Our target is a bacterial SRPBCC domain-containing protein. The site we are looking at is built mostly from loops and a short helical stretch, and it is largely hydrophobic: phenylalanines, methionines, prolines and a leucine, along with an arginine and a lysine on strands.

Here is the target: MTAPIQATTTRTTFRMSTAVSAEIAAPPAAVWALLTDVAAQRRWNSTLTNIDGEIAAGGTVSLVAVASPGRTFKLKVSDVVAGEQMAWSDGFAPMFRGVRTFRLTALPAGGTRFAMDEVFAGLMLPMIAGSLPDFVPIFEAYAADLKRAAETGV

And here is our starting design, an 87-residue minibinder: NKYEKLSDKQIKDAIKIIKKEGRKVIKNLKKARKGEIVIVDGEEIDEEELMKRLKPFIILMKFPKKQAKDKKIKKELKKLIKEFEKA

All the structures and binding outcomes we discuss are computed, not measured. At each step we mutate the running best, which for now is this starting design.

## Step 1: Positions 4, 18 and 43

With glutamine in place of Glu4, tyrosine in place of Ile18 and leucine in place of Glu43, predicted affinity falls sharply. The variant has no reliable pose, so we can only ask what it gives up. The two glutamates form salt bridges with the target's Arg11 and Lys76, and Ile18 rests against target Leu123. Losing the charges or crowding that leucine could each hurt. We keep the starting design.

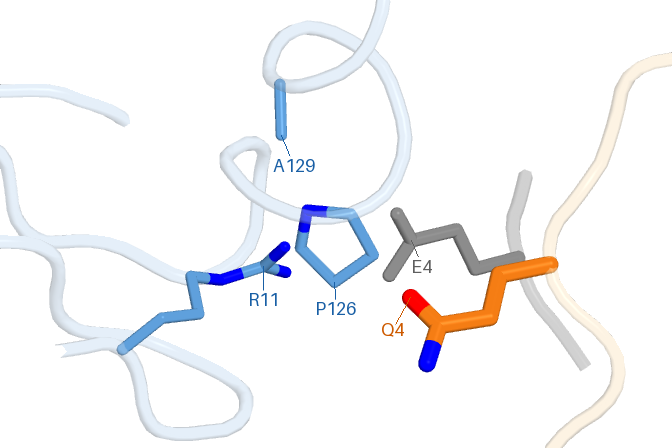
Glutamine (orange) in place of Glu4 (gray), laid onto the earlier pose, with target Arg11, Pro126 and Ala129 in blue. Dashes in these pictures mark polar contacts in a single prediction; a bond that most other predictions lack is treated as absent in the text.

## Step 2: Positions 14 and 21

After we put asparagine in place of Ala14 and serine in place of Glu21, the complex shows improved predicted binding. The positions keep their target partners, Phe14 and Pro94 respectively. Elsewhere, binder Leu6 reaches target Phe14, Ile17 reaches target Pro94 and Pro56 reaches target Met124, while binder Tyr3 and Gln10 lose contacts. Perhaps a small, neutral serine suits the proline better than a carboxylate does. Both mutations carry forward.

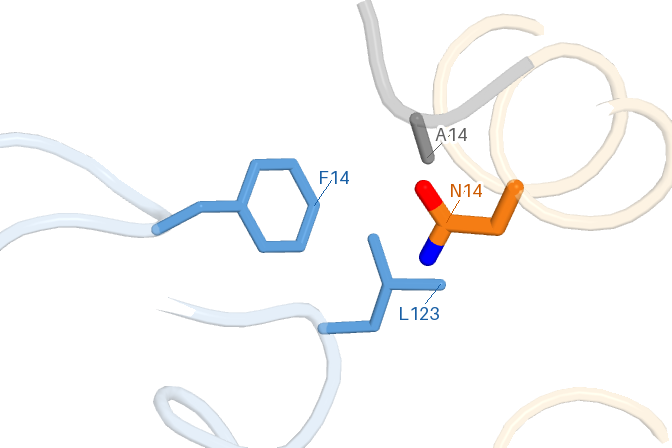
Asparagine in place of Ala14, with target Phe14 and Leu123.

## Step 3: Positions 28, 57 and 60

The variant with aspartate in place of Asn28, tyrosine in place of Phe57 and tyrosine in place of Leu60 is predicted to be a stronger binder. Position 28 makes no lasting contact. Before and after, position 57 lies against target Phe92 and Met95, and position 60 against target Met95, Leu123 and Met124. Binder Ile18 also regains target Leu123. Aromatic rings pair well with methionine, so the tyrosines may cover this patch better. We keep all three mutations.

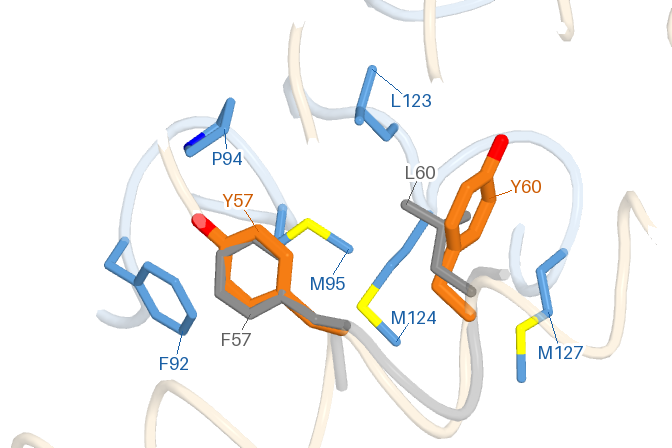
Tyrosines in place of Leu60 and Phe57, with target Phe92, Met95, Leu123 and Met124.

## Step 4: Positions 2, 6 and 21

For leucine in place of Lys2, asparagine in place of Leu6 and leucine in place of Ser21, computed affinity drops far below the running best. The new leucines touch target Gly130 and Pro94. But where Leu6 nestles against target Phe14 and Pro126, asparagine only grazes the proline. Losing that hydrophobic contact is a likely cause, and we discard the variant.

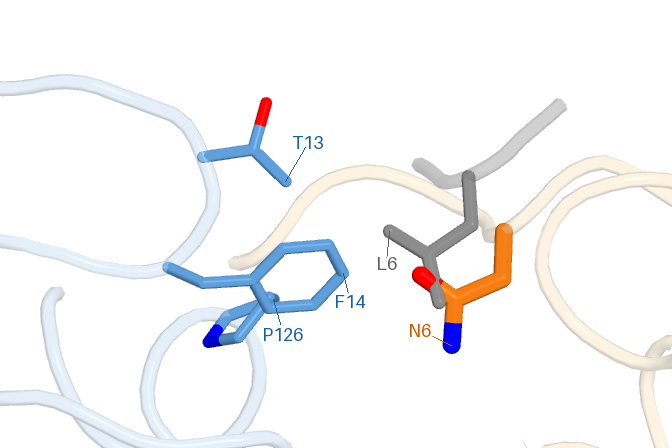
Asparagine in place of Leu6, with target Thr13, Phe14 and Pro126.

## Step 5: Positions 4, 53 and 57

With arginine in place of Glu4, phenylalanine in place of Arg53 and valine in place of Tyr57, the complex shows severely impaired predicted binding. No dependable pose emerges. We can suspect that arginine repels the target's Arg11, the glutamate's former partner, and that valine is too short to cover target Phe92 and Met95. The running best stands.

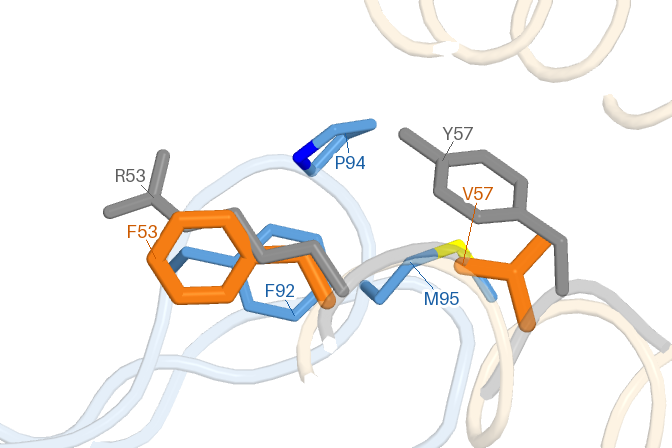
Valine in place of Tyr57 and phenylalanine in place of Arg53, laid onto the earlier pose, with target Phe92, Pro94 and Met95.

## Step 6: Positions 53, 57 and 59

Tyrosine in place of Arg53, leucine in place of Tyr57 and valine in place of Ile59 give a much weaker predicted binder. It also sits differently. Position 53 spreads from target Phe92 onto Met95 and Met124, position 57 leaves target Phe92 and Met95 for Leu123, and position 59 loses its faint touch on target Met127. The ring at 57 may help set the pose. We take none of these forward.

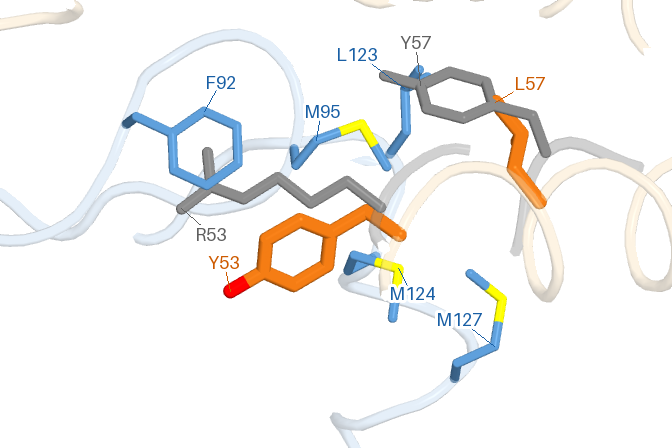
Leucine in place of Tyr57 and tyrosine in place of Arg53, the old binder laid onto the new pose, with target Phe92, Met95, Leu123 and Met124.

## Step 7: Positions 12 and 79

For glutamate in place of Lys12 and glutamate in place of Lys79, predicted affinity stays about level. Neither position holds a steady contact with the target before or after, which probably explains why reversing both charges matters so little. The lysines stay.

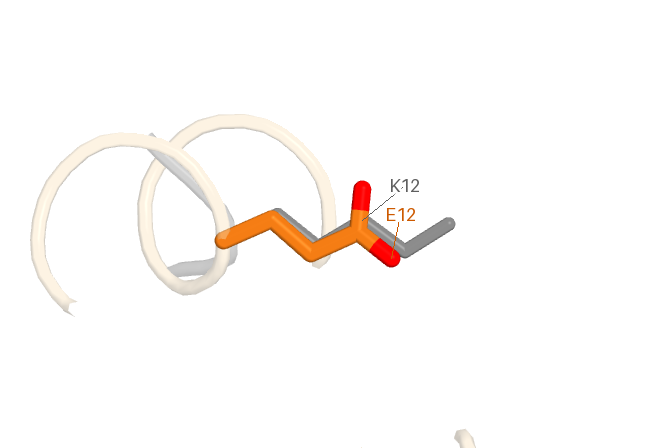
Glutamate in place of Lys12, with no target residue near enough to draw.

## Step 8: Positions 1, 4 and 64

Once we put serine in place of Asn1, isoleucine in place of Glu4 and leucine in place of Pro64, the complex shows greatly improved predicted binding. Isoleucine gives up the salt bridge to target Arg11, but keeps both the packing and the backbone hydrogen bond with target Pro126. Binder Lys2 gains a backbone hydrogen bond to target Gly130. Binder Tyr60 now bonds to the backbone of target Leu123 and touches Met127, while binder Pro56 leaves target Met95.

Isoleucine may favor an extended chain that lies well along the target. Positions 1 and 64 make no steady contact, though removing a proline could let the second helix settle. We cannot separate the three, and all enter the running best.

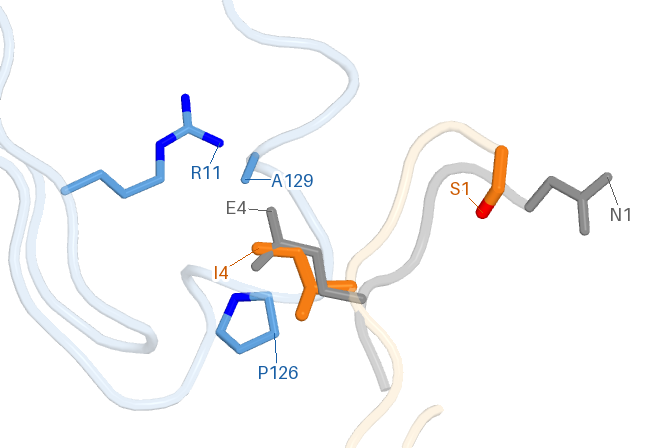
Isoleucine in place of Glu4 and serine in place of Asn1, with target Arg11, Pro126 and Ala129.

## Step 9: Positions 4 and 53

With methionine in place of Ile4 and isoleucine in place of Arg53, the design is expected to be a weaker binder. Methionine keeps the hold on target Pro126 and adds Thr13. Position 53 still touches target Phe92, but binder Pro56 and Tyr57 both lose that ring. Thinner packing there may be the cost, so we stay with the running best.

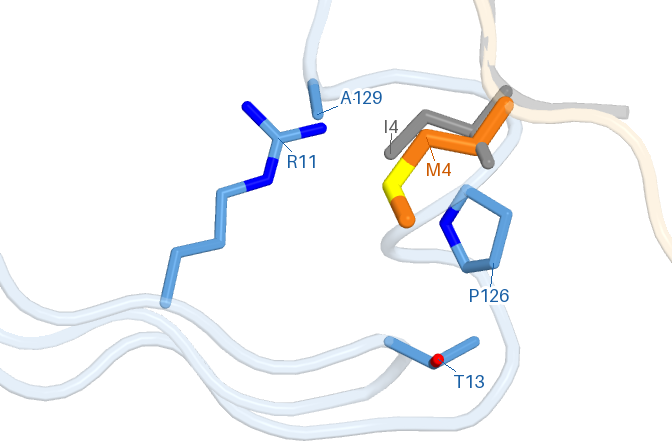
Methionine in place of Ile4, with target Arg11, Thr13, Pro126 and Ala129.

## Step 10: Positions 51, 56 and 60

For glutamate in place of Met51, serine in place of Pro56 and asparagine in place of Tyr60, modelled affinity is about unchanged. Position 51 has no steady contact, and serine keeps target Phe92 and Met124. Asparagine keeps target Met95 and Met124 but loses Met127 and Leu123, hydrogen bond included, while binder Ile4 picks up target Ala129. The contacts do not really explain why those losses cost so little. We leave the variant aside.

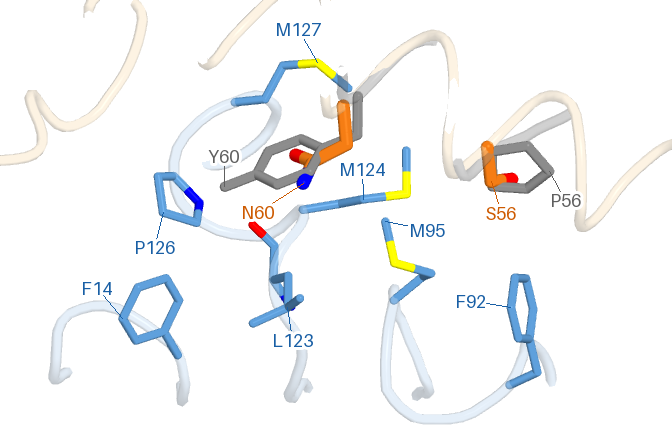
Asparagine in place of Tyr60 and serine in place of Pro56, with target Phe92, Met95, Leu123, Met124 and Met127.

## Step 11: Positions 6, 43 and 57

After we put lysine in place of Leu6, arginine in place of Glu43 and arginine in place of Tyr57, predicted binding is badly impaired. The variant cannot be placed with confidence. Two hydrophobic contacts have become positive charges, and the partner of target Lys76 now shares its charge. Any of these could be responsible, and we keep none.

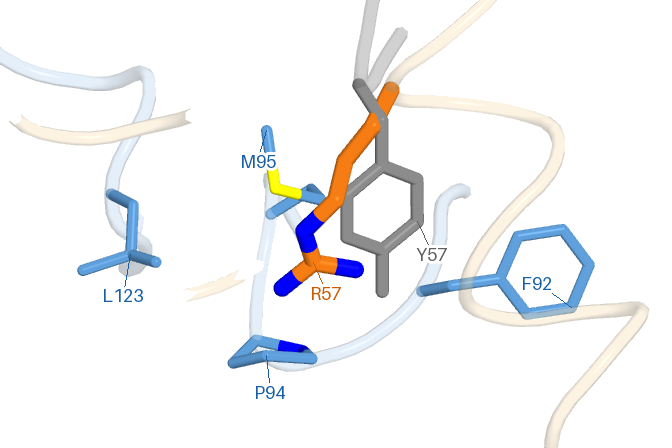
Arginine in place of Tyr57, laid onto the earlier pose, with target Phe92, Pro94, Met95 and Leu123.

## Step 12: Positions 3 and 63

Phenylalanine in place of Tyr3 and tryptophan in place of Phe63 make a binder predicted to be about as effective as the running best. Both original rings lean on target Met127. Now position 3 only brushes it and target Pro126, while tryptophan lies against both. A loss and a gain may be cancelling, and we keep the original rings.

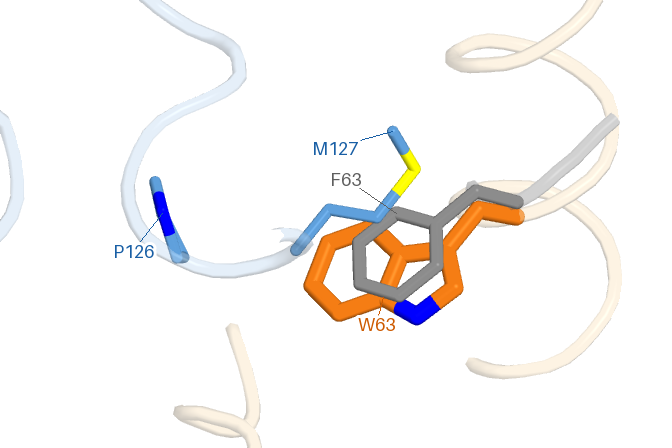
Tryptophan in place of Phe63, with target Pro126 and Met127.

## Step 13: Positions 2 and 18

For histidine in place of Lys2 and tryptophan in place of Ile18, predicted affinity falls steeply. Histidine keeps the backbone bond to target Gly130 but loses the packing there. Tryptophan still meets target Leu123, yet binder Leu6 comes off target Phe14. Perhaps the bulky ring pushes the surfaces apart. We drop both mutations.

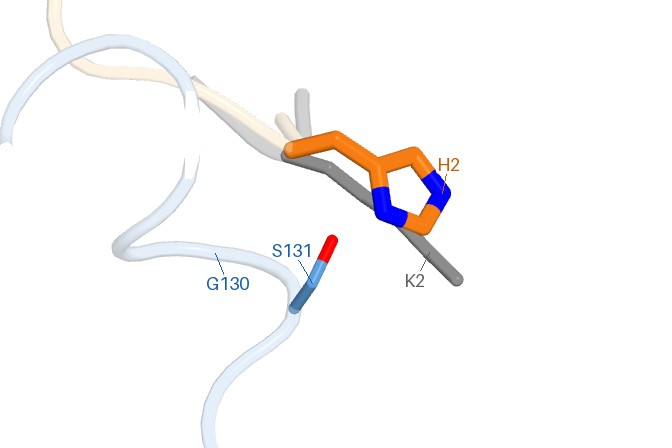
Histidine in place of Lys2, with target Gly130 and Ser131.

## Step 14: Positions 53, 57 and 63

With leucine in place of Arg53, isoleucine in place of Tyr57 and methionine in place of Phe63, the complex shows much poorer computed binding. All three keep their target partners among Phe92, Met95 and Met127. Elsewhere, though, binder Lys2 loses its bond to target Gly130, Pro56 leaves target Phe92, and Ile18 shifts from target Leu123 to Met95. So hydrophobicity alone seems insufficient, and shape probably matters too. The running best stays.

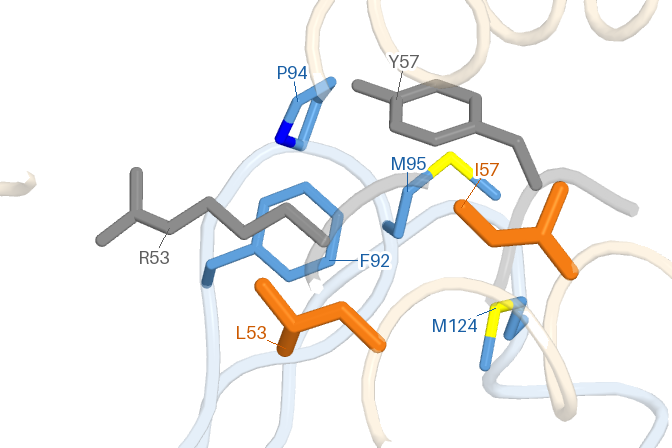
Isoleucine in place of Tyr57 and leucine in place of Arg53, with target Phe92, Pro94, Met95 and Met124.

## Step 15: Positions 17, 56 and 59

The variant with methionine in place of Ile17, leucine in place of Pro56 and tryptophan in place of Ile59 is a weaker predicted binder. Leucine keeps target Phe92 and Met124, and tryptophan extends from target Met127 to Met124. However, position 17 loses target Pro94, and binder Ile18 loses target Leu123. Extra bulk on the second helix may loosen the first. We do not adopt it.

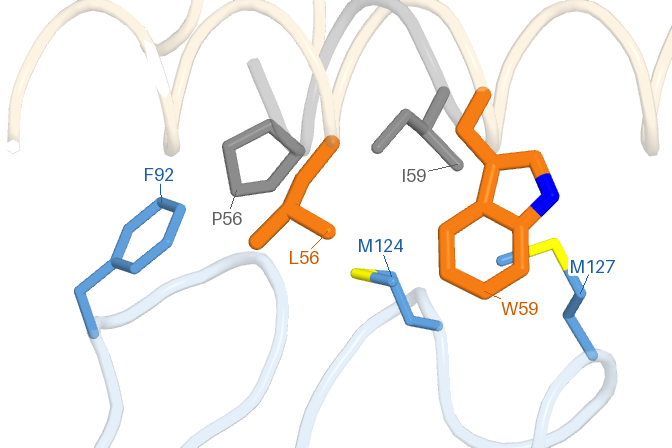
Leucine in place of Pro56 and tryptophan in place of Ile59, with target Phe92, Met124 and Met127.

## Step 16: Positions 6 and 56

For alanine in place of Leu6 and arginine in place of Pro56, expected affinity falls a long way. Arginine retains target Phe92 and Met124, although it brings a charge to a greasy patch. Alanine loses target Phe14 and Pro126, and binder Asn14 and Ile18 come away from target Phe14 and Leu123 respectively. This suggests that Leu6 steadies that side of the interface. Neither mutation is kept.

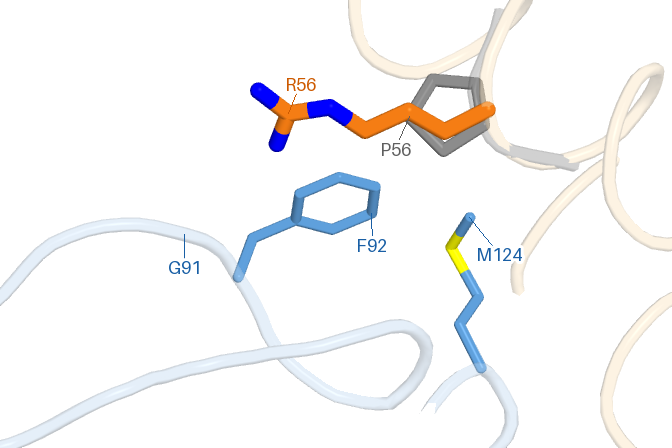
Arginine in place of Pro56, with target Gly91, Phe92 and Met124.

## The design and its lessons

Our overall best comes from step 8 and also carries the mutations of steps 2 and 3. It is predicted to bind far better than the start, with a confidently modelled interface.

Here is its sequence: SKYIKLSDKQIKDNIKIIKKSGRKVIKDLKKARKGEIVIVDGEEIDEEELMKRLKPYIIYMKFLKKQAKDKKIKKELKKLIKEFEKA

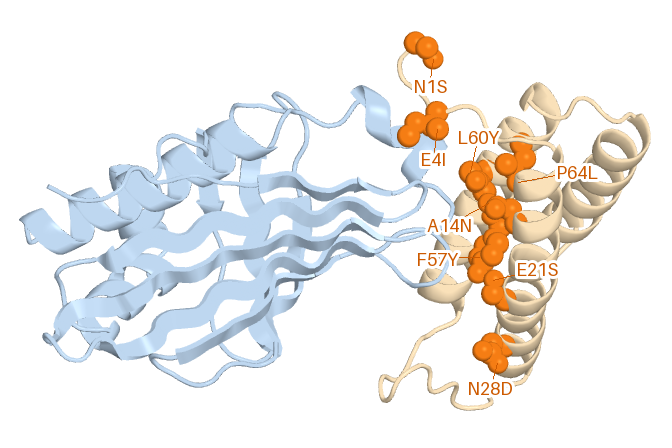
The whole final complex, target in pale blue and binder in pale orange, with side chains that differ from the start as orange spheres.

So what does this target want? Our mutations always come in groups, so the lesson at each position is an inference. In the binder's opening loop, the predictions favor Lys2 and Ile4, bonded backbone to backbone with target Gly130 and Pro126, and a leucine at 6 spanning target Phe14 and Pro126. On the first helix they favor isoleucines at 17 and 18 against target Leu123, with modest, neutral side chains at 14 and 21.

On the second helix they favor an aromatic ring at 57 over target Phe92 and Met95, with Arg53 and a compact residue at 56 beside it. Binder Ile59, Tyr60 and Phe63 cover the target's methionine-rich patch, though asparagine at 60 and tryptophan at 63 appear tolerated. The salt bridge to target Arg11 looks dispensable. The one from binder Glu43 to target Lys76 is worth keeping, since both variants without it lack a reliable pose.

Finally, the predictions argue against small or polar residues at 6, bulky rings at 18, hydrophobic replacements for Arg53, large side chains at 56, and giving up the ring at 57.